# Designing a nanobody against the myosin-VIIb MyTH4 domain

The target is the MyTH4 domain of human unconventional myosin-VIIb. Its site combines strands, loops and the edge of a helix.

Target sequence: EAAEQNVSRICHKIYFPNDTSEMLEVVANTRVRDVCDSIATRLQLASWEGCSLFIKISDKVISQKEGDFFFDSLREVSDWVKKNKPQKEGAPVTLPYQVYFMRKLWL

Starting nanobody: QLQLVESGGGLVQAGGSMRLSCAASRNFNPDLVGWHRQAPGKQRELVAKIENGRLYYADSVKGRFTISRDNTKNTVYLQMNSLKVEDTAVYYCAAMLTTSFNDYWGQGTQVTVSS

A model of the two together, with the target as the first chain:
């Protein structure tokens, strides 16, 4: 496949409630659940039951669905925020965001 | 072992006020601390939290409830004003340390709001 169509593995930050983070390797077909599995392994958790990934973008915290592709989920949330909130004149095309691993009960 | 103990619950008439306290058994600085509640037959829900210094409230309690913390006493408070019958629930103090992703829970304290 051509290099420009062949998405390299990249590292993406995943934050925790205390604002520390881990860098995880992700690719185009990485699912949200795959990231959660990797985090559970890194933190030596028996499981990630009751946890998930959440996107903090603008003034919102939005859950990602476990079966979605990680990057597709990010794009969908970003597009939804832009569509449902007026952008400042001159604002960048991309909105800053953070991805958090958290327990659902704390949201 | 860290223990959380709630106090201050009881019976109050609608429109009244009540303050809940949650005392920790030792010094600790959790990444998340707050209050959940569970009404009969309902799922437990987050009421208020302090997350790394930031305050959050459920929409149903914004403007009526205030969470606060006294680190010198290792105590977290929930001031509840303008109470409604729908605030009737068992209120649980909880805390979480990020490194373990384990929650610490109190035994709960009953709050009953009569009309």

Numbering is sequential along each chain, with no antibody scheme. All structures and binding outcomes here are computer predictions, not measurements.

At the start, binder L32, H36, L46, K49, A94 and M96 surround target W106. Binder F101 lies against target F16, P17, L43, L45 and the target's own F101. Salt bridges join binder R54 to target D19 and binder D103 to target R103. Each trial changes the template, meaning the best nanobody so far.

## D31->N and F101->L

What happens with a neutral amide in CDR1 and leucine in place of a CDR3 ring?

Predicted affinity falls. Binder D31 rests on target N18 and binder F101 covers a hydrophobic patch, but the variant cannot be placed reliably. Leucine may cover that patch less well, though the two changes cannot be separated.

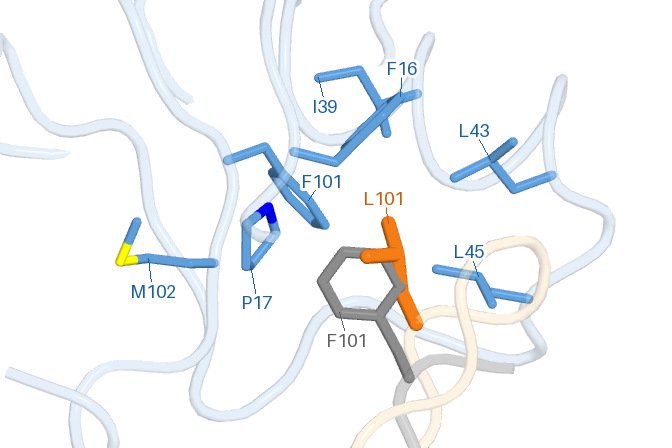
F101->L near target F16, P17, L43, L45 and F101, with the old side chain gray, the new one orange and the target's residues blue. Throughout, dashed lines are the polar contacts of just the one model drawn; only those that persist from model to model count as bonds in the text.

## E51->Q

How does the design respond when a CDR2 acid becomes its amide?

It is far more likely to bind, by the model, and Q51 joins the template. E51 only grazes target P17 and M102, whereas Q51 hydrogen bonds to the P17 backbone. Binder T98 also gains a bond to the backbone of target N18. Glutamine can donate a hydrogen bond where charged glutamate cannot, and removing a negative charge near target D19 plausibly helps too.

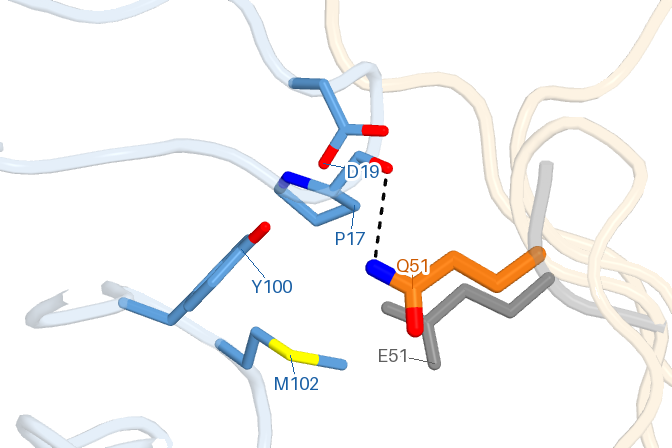
E51->Q beside target P17, D19, Y100 and M102.

## D31->Y and L55->P

What do tyrosine in CDR1 and proline in CDR2 do?

Predicted affinity is about the same, and the template stays. Y31 gives up the contact with target N18, while position 55 has no lasting contact in either form. Binder M96 gains packing against target M102 and R103, which may offset the lost salt bridge between binder R54 and target D19.

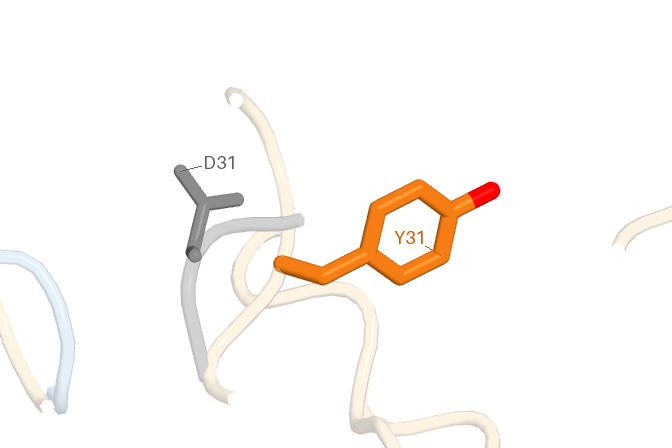
D31->Y, with the template overlaid on the variant's pose and no target residue near enough to draw.

## D31->E and Q51->W

What comes of a longer acid in CDR1 and tryptophan in CDR2?

The calculation strongly disfavors the pair and finds no dependable arrangement. In the template, D31 touches target N18 and Q51 bonds to the backbone of target P17. A bulky indole may be unable to reproduce that bond.

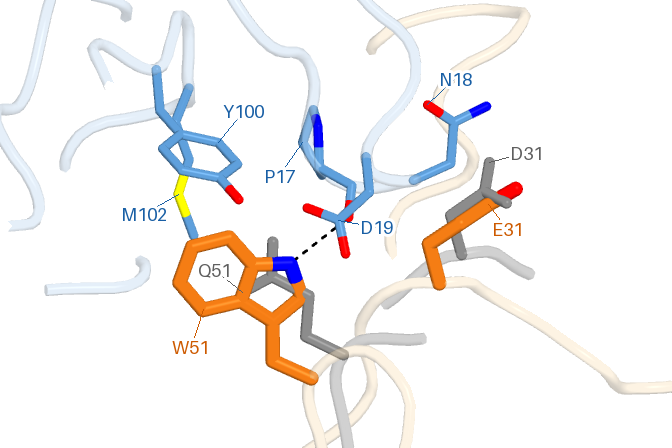
Q51->W and D31->E with target P17, N18, D19 and M102.

## S100->M

How does methionine compare with serine at this CDR3 position?

Binding is less likely, by the model. Both side chains merely brush target L45, so the local contact explains little. The cost may be indirect: binder N52 loses its contacts with target N18, and binder M96 comes off target W106.

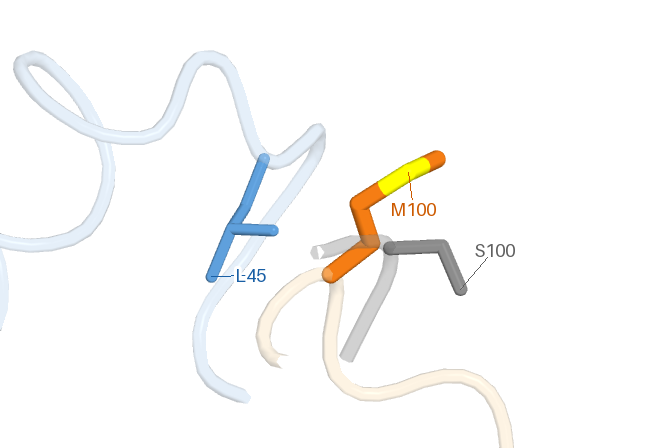
S100->M next to target L45.

## M96->L and D103->E

What follows from two conservative changes in CDR3?

Predicted affinity falls. Like the residues they replace, L96 lies against target P17 and W106, and E103 forms a salt bridge with target R103 and a hydrogen bond to target W106. Binder L46 loses target L107, but other packing is gained, so the contacts offer no clear explanation.

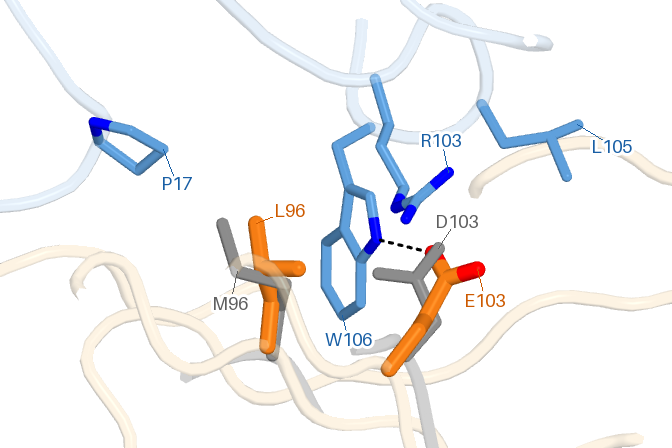
D103->E and M96->L among target P17, R103, L105 and W106.

## D31->Y and L32->I

What if two CDR1 neighbors become tyrosine and isoleucine?

Predicted affinity rises, and both changes enter the template. Y31 leaves target N18, and I32 keeps target W106 but releases target P17. Meanwhile, binder M96 gains packing on target M102 and R103, and binder D103 on target R103.

Those gains also appear when D31->Y is paired with L55->P, so they are not the whole explanation. Here the salt bridge to target D19 survives, which may be the difference.

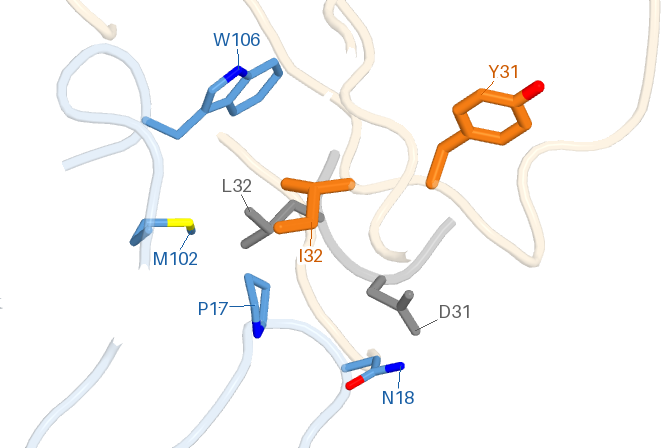
L32->I and D31->Y with target P17, N18, M102 and W106.

## Q51->W and F101->Y

How does tryptophan in CDR2 fare alongside tyrosine in CDR3?

This design is much less likely to bind, by the model. W51 trades the bond to target P17 for packing on target N18, and binder N52 also loses its bond to that proline's backbone. Y101 retains most of the ring's packing and adds hydrogen bonds to target F101 and R103. The CDR2 losses seem the likelier cause, though neither change is tested alone.

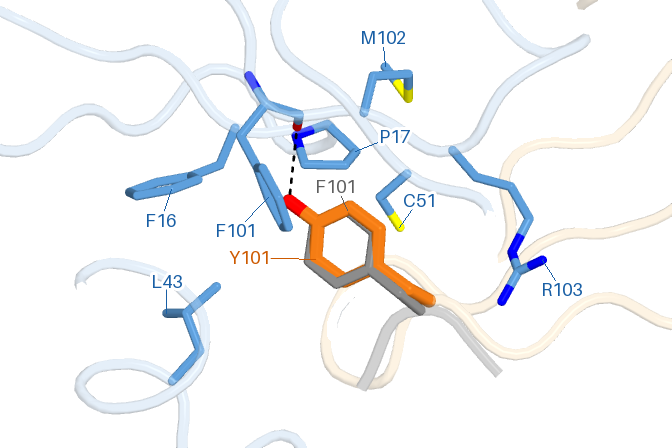
F101->Y amid target F16, P17, C51, F101, M102 and R103.

## I32->S and M96->W

What results from shrinking a CDR1 side chain while enlarging one in CDR3?

Predicted affinity falls sharply, and no trustworthy complex emerges. I32 and M96 both line the pocket that holds target W106. Serine offers little nonpolar surface, and a new tryptophan may take up the room that the target's tryptophan needs.

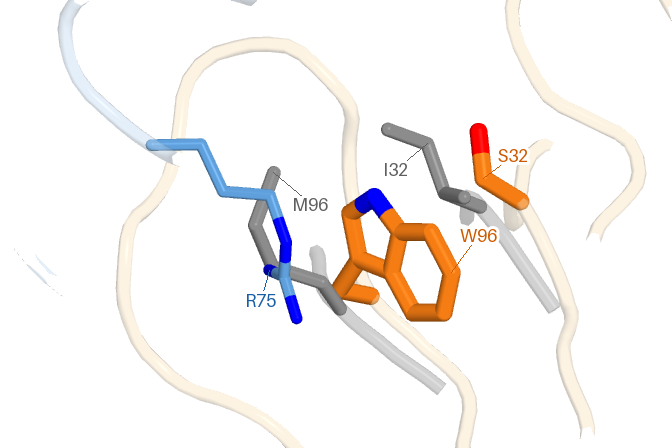
M96->W and I32->S near target R75, with the template overlaid on the variant's pose.

## M96->I and D103->W

What happens when CDR3 takes isoleucine and tryptophan?

The pair is heavily disfavored by the calculation, and its placement is uncertain. Tryptophan cannot replace the salt bridge from D103 to target R103. Branched isoleucine may also fit poorly where flexible M96 reaches target P17, M102, R103 and W106.

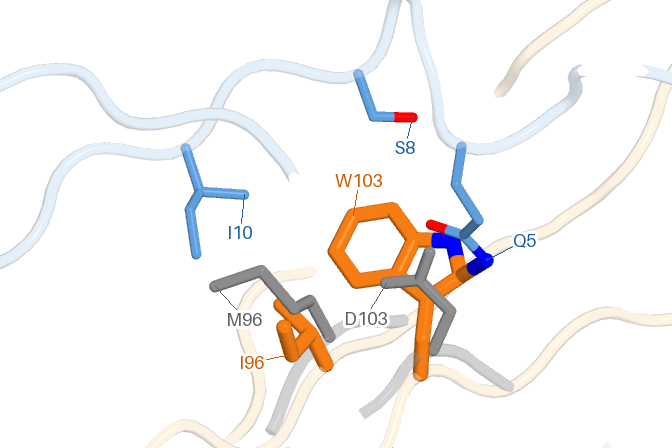
D103->W and M96->I near target Q5, S8 and I10, with the template overlaid on the variant's pose.

## T98->S and S100->Y

How does CDR3 respond to losing a methyl group and gaining a ring?

By the model, binding becomes far less likely. S98 stays against target P17 and N18 and adds a hydrogen bond to the latter, while Y100, like serine, only skims target L45. The trouble may lie farther away, where binder H36 loses both its bond to the target L105 backbone and its packing on target W106.

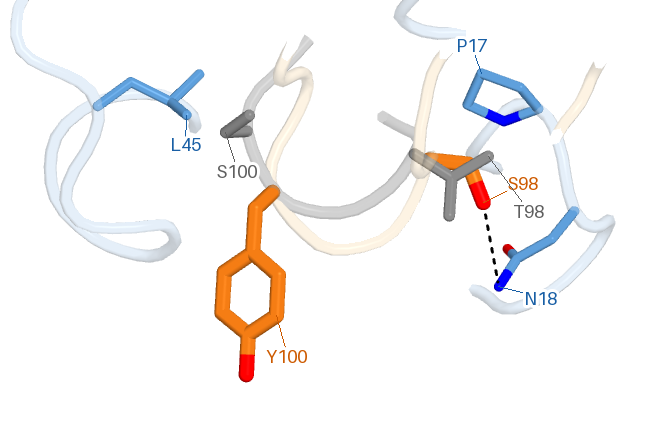
T98->S and S100->Y with target P17, N18 and L45.

## I32->F and A95->L

What do larger hydrophobic residues in CDR1 and CDR3 bring?

They bring a steep fall in predicted affinity, with no reliable structure. In the template, I32 sits against target W106 and A95 just reaches it. Extra bulk could distort the pocket around that ring.

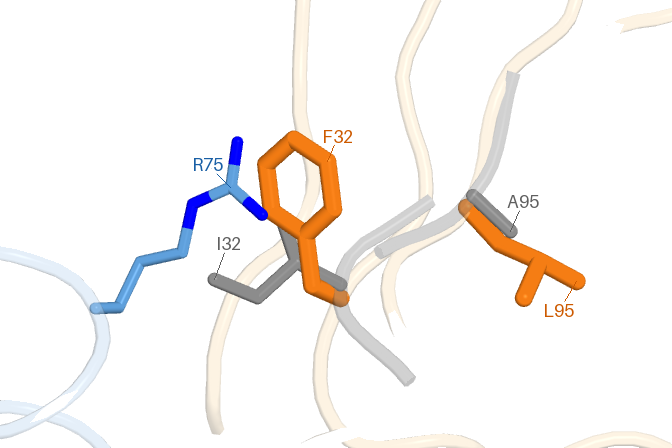
I32->F and A95->L near target R75, with the template overlaid on the variant's pose.

## A94->T and M96->S

What is the effect of two hydroxyl groups early in CDR3?

The calculation strongly disfavors them and cannot place the nanobody with confidence. A94 and M96 both give target W106 a nonpolar surface. Threonine may crowd the ring, while serine probably leaves a polar gap where methionine lies.

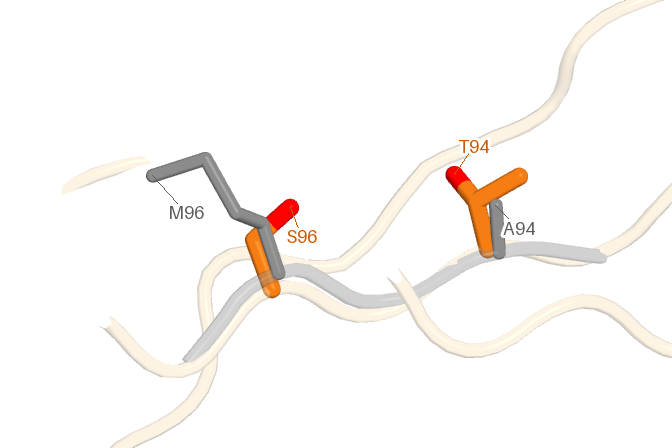
M96->S and A94->T, with the template overlaid on the variant's pose and no target residue near enough to draw.

## Q51->Y

How does tyrosine compare with glutamine in CDR2?

Predicted affinity falls slightly. Y51 leans on target N18 instead of bonding to target P17, and binder N52 loses its contacts with target P17, N18 and D19. A new backbone bond from binder F101 to target R103 may compensate in part. The small penalty suggests that glutamine's large advantage over glutamate owes something to being uncharged.

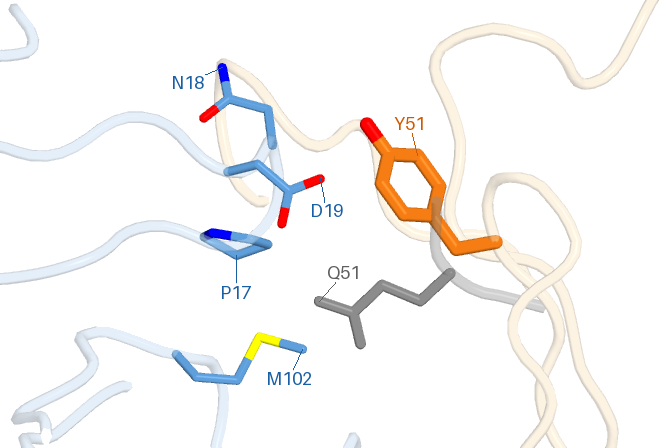
Q51->Y beside target P17, N18, D19 and M102.

## F28->I and D103->E

What does isoleucine in CDR1 do together with a longer acid in CDR3?

The calculation favors the pair, and both are carried into the template. Position 28 has no stable target contact before or after. E103 keeps the packing and salt bridge with target R103 and the hydrogen bond to target W106, while binder F101 gains a backbone bond to target R103. The longer acid may let CDR3 settle, but an indirect effect of I28 is also possible, especially since D103->E is disfavored in the earlier pairing with M96->L.

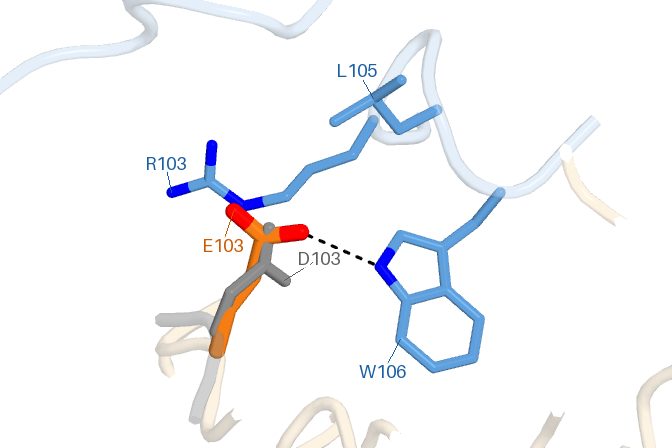
D103->E with target R103, L105 and W106.

## M96->L

What does leucine do on its own at this CDR3 position?

Predicted affinity is essentially level, and the template keeps methionine. L96 loses target P17 but still meets target M102, R103 and W106. A nonpolar side chain of similar size apparently does much the same job.

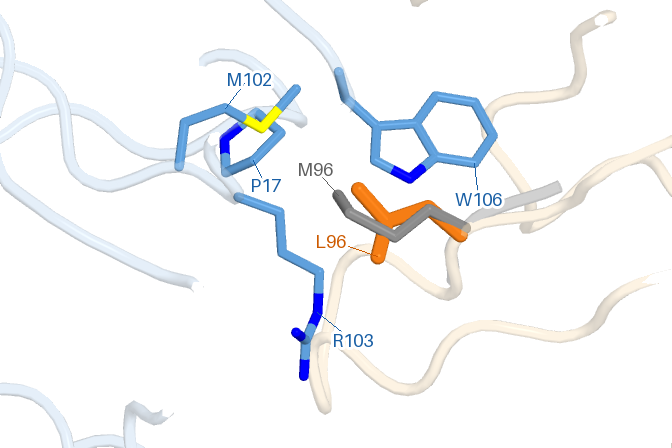
M96->L among target P17, M102, R103 and W106.

## Q51->L and F101->V

How do leucine in CDR2 and valine in CDR3 perform together?

The design is far less likely to bind, by the model. L51 touches target N18 but cannot bond to target P17, and binder N52 loses its hold on target P17, N18 and D19. V101 keeps the backbone bond to target R103 yet no longer packs against that residue or target L45. Both sets of losses probably contribute.

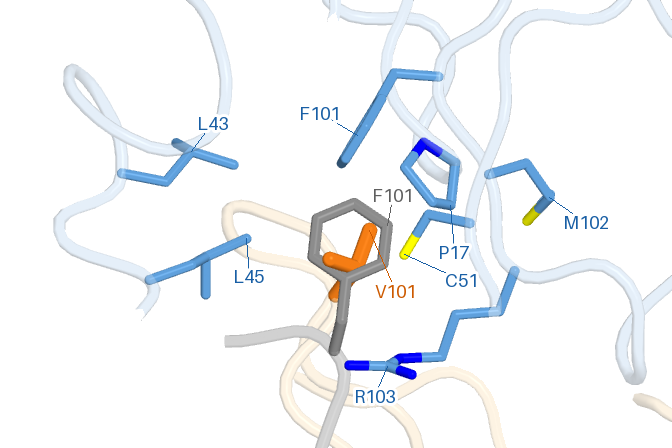
F101->V near target P17, L43, L45, F101 and R103.

## M96->Q

What if the CDR3 methionine becomes an amide of similar length?

Predicted affinity drops steeply, and the model settles on no convincing complex. M96 lies against target P17, M102, R103 and W106. Since leucine is tolerated here, polarity is the likely problem: burying an amide is costly unless it finds hydrogen bond partners.

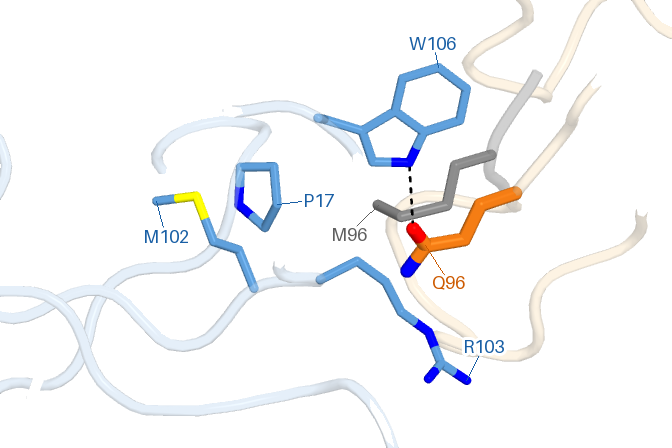
M96->Q with target P17, M102, R103 and W106.

## I32->Y and M96->W

What happens with large aromatic residues in both CDR1 and CDR3?

The combination is strongly disfavored by the calculation. Both positions leave target W106 as the nanobody docks differently, with Y32 on target R75 and W96 on target F71, L74 and R75. The two rings plausibly fill the pocket that otherwise receives the target's tryptophan.

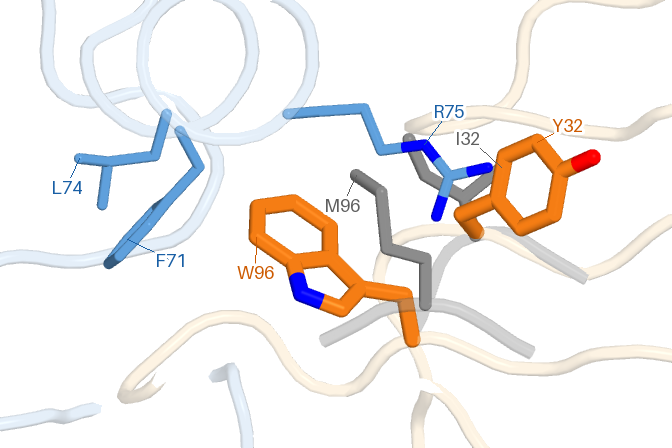
M96->W and I32->Y with target F71, L74 and R75, the template overlaid on the variant's pose.

## The design with F28->I, D31->Y, L32->I, E51->Q and D103->E

Which design comes out best?

The template carrying these five changes does. Its predicted affinity is far above that of the starting nanobody, and its interface is modelled with confidence.

Final sequence: QLQLVESGGGLVQAGGSMRLSCAASRNINPYIVGWHRQAPGKQRELVAKIQNGRLYYADSVKGRFTISRDNTKNTVYLQMNSLKVEDTAVYYCAAMLTTSFNEYWGQGTQVTVSS

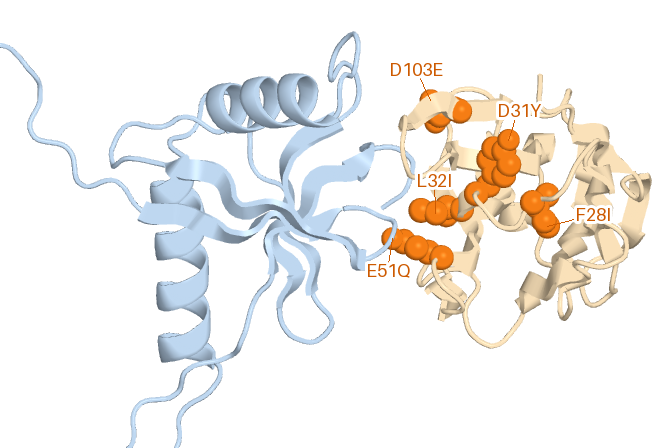
The whole final complex, with the target pale blue, the binder pale orange and the side chains that differ from the start as orange spheres.

What does this target want from a binder?

The predictions favor a pocket for target W106, built from binder I32, A94 and M96 with framework H36 and L46 and CDR2 K49. Binder H36 and K49 also hold the target backbone there. Medium-sized nonpolar residues suit binder positions 32 and 96, with methionine and leucine about equal at 96.

Beside the pocket, the favored designs keep an acid at binder position 103 to engage target R103 and W106, and phenylalanine at binder position 101 to cover target P17, L45 and F101. In CDR2, the calculation prefers neutral Q51 bonding to the target P17 backbone, with binder N52 and R54 holding target D19.

The predictions argue against glutamate at binder position 51, a polar residue at 96 and methionine at 100. Designs with aromatic bulk at 32 or 96, a smaller aliphatic residue at 101 or tryptophan at 103 are also disfavored, though that evidence comes only from paired changes.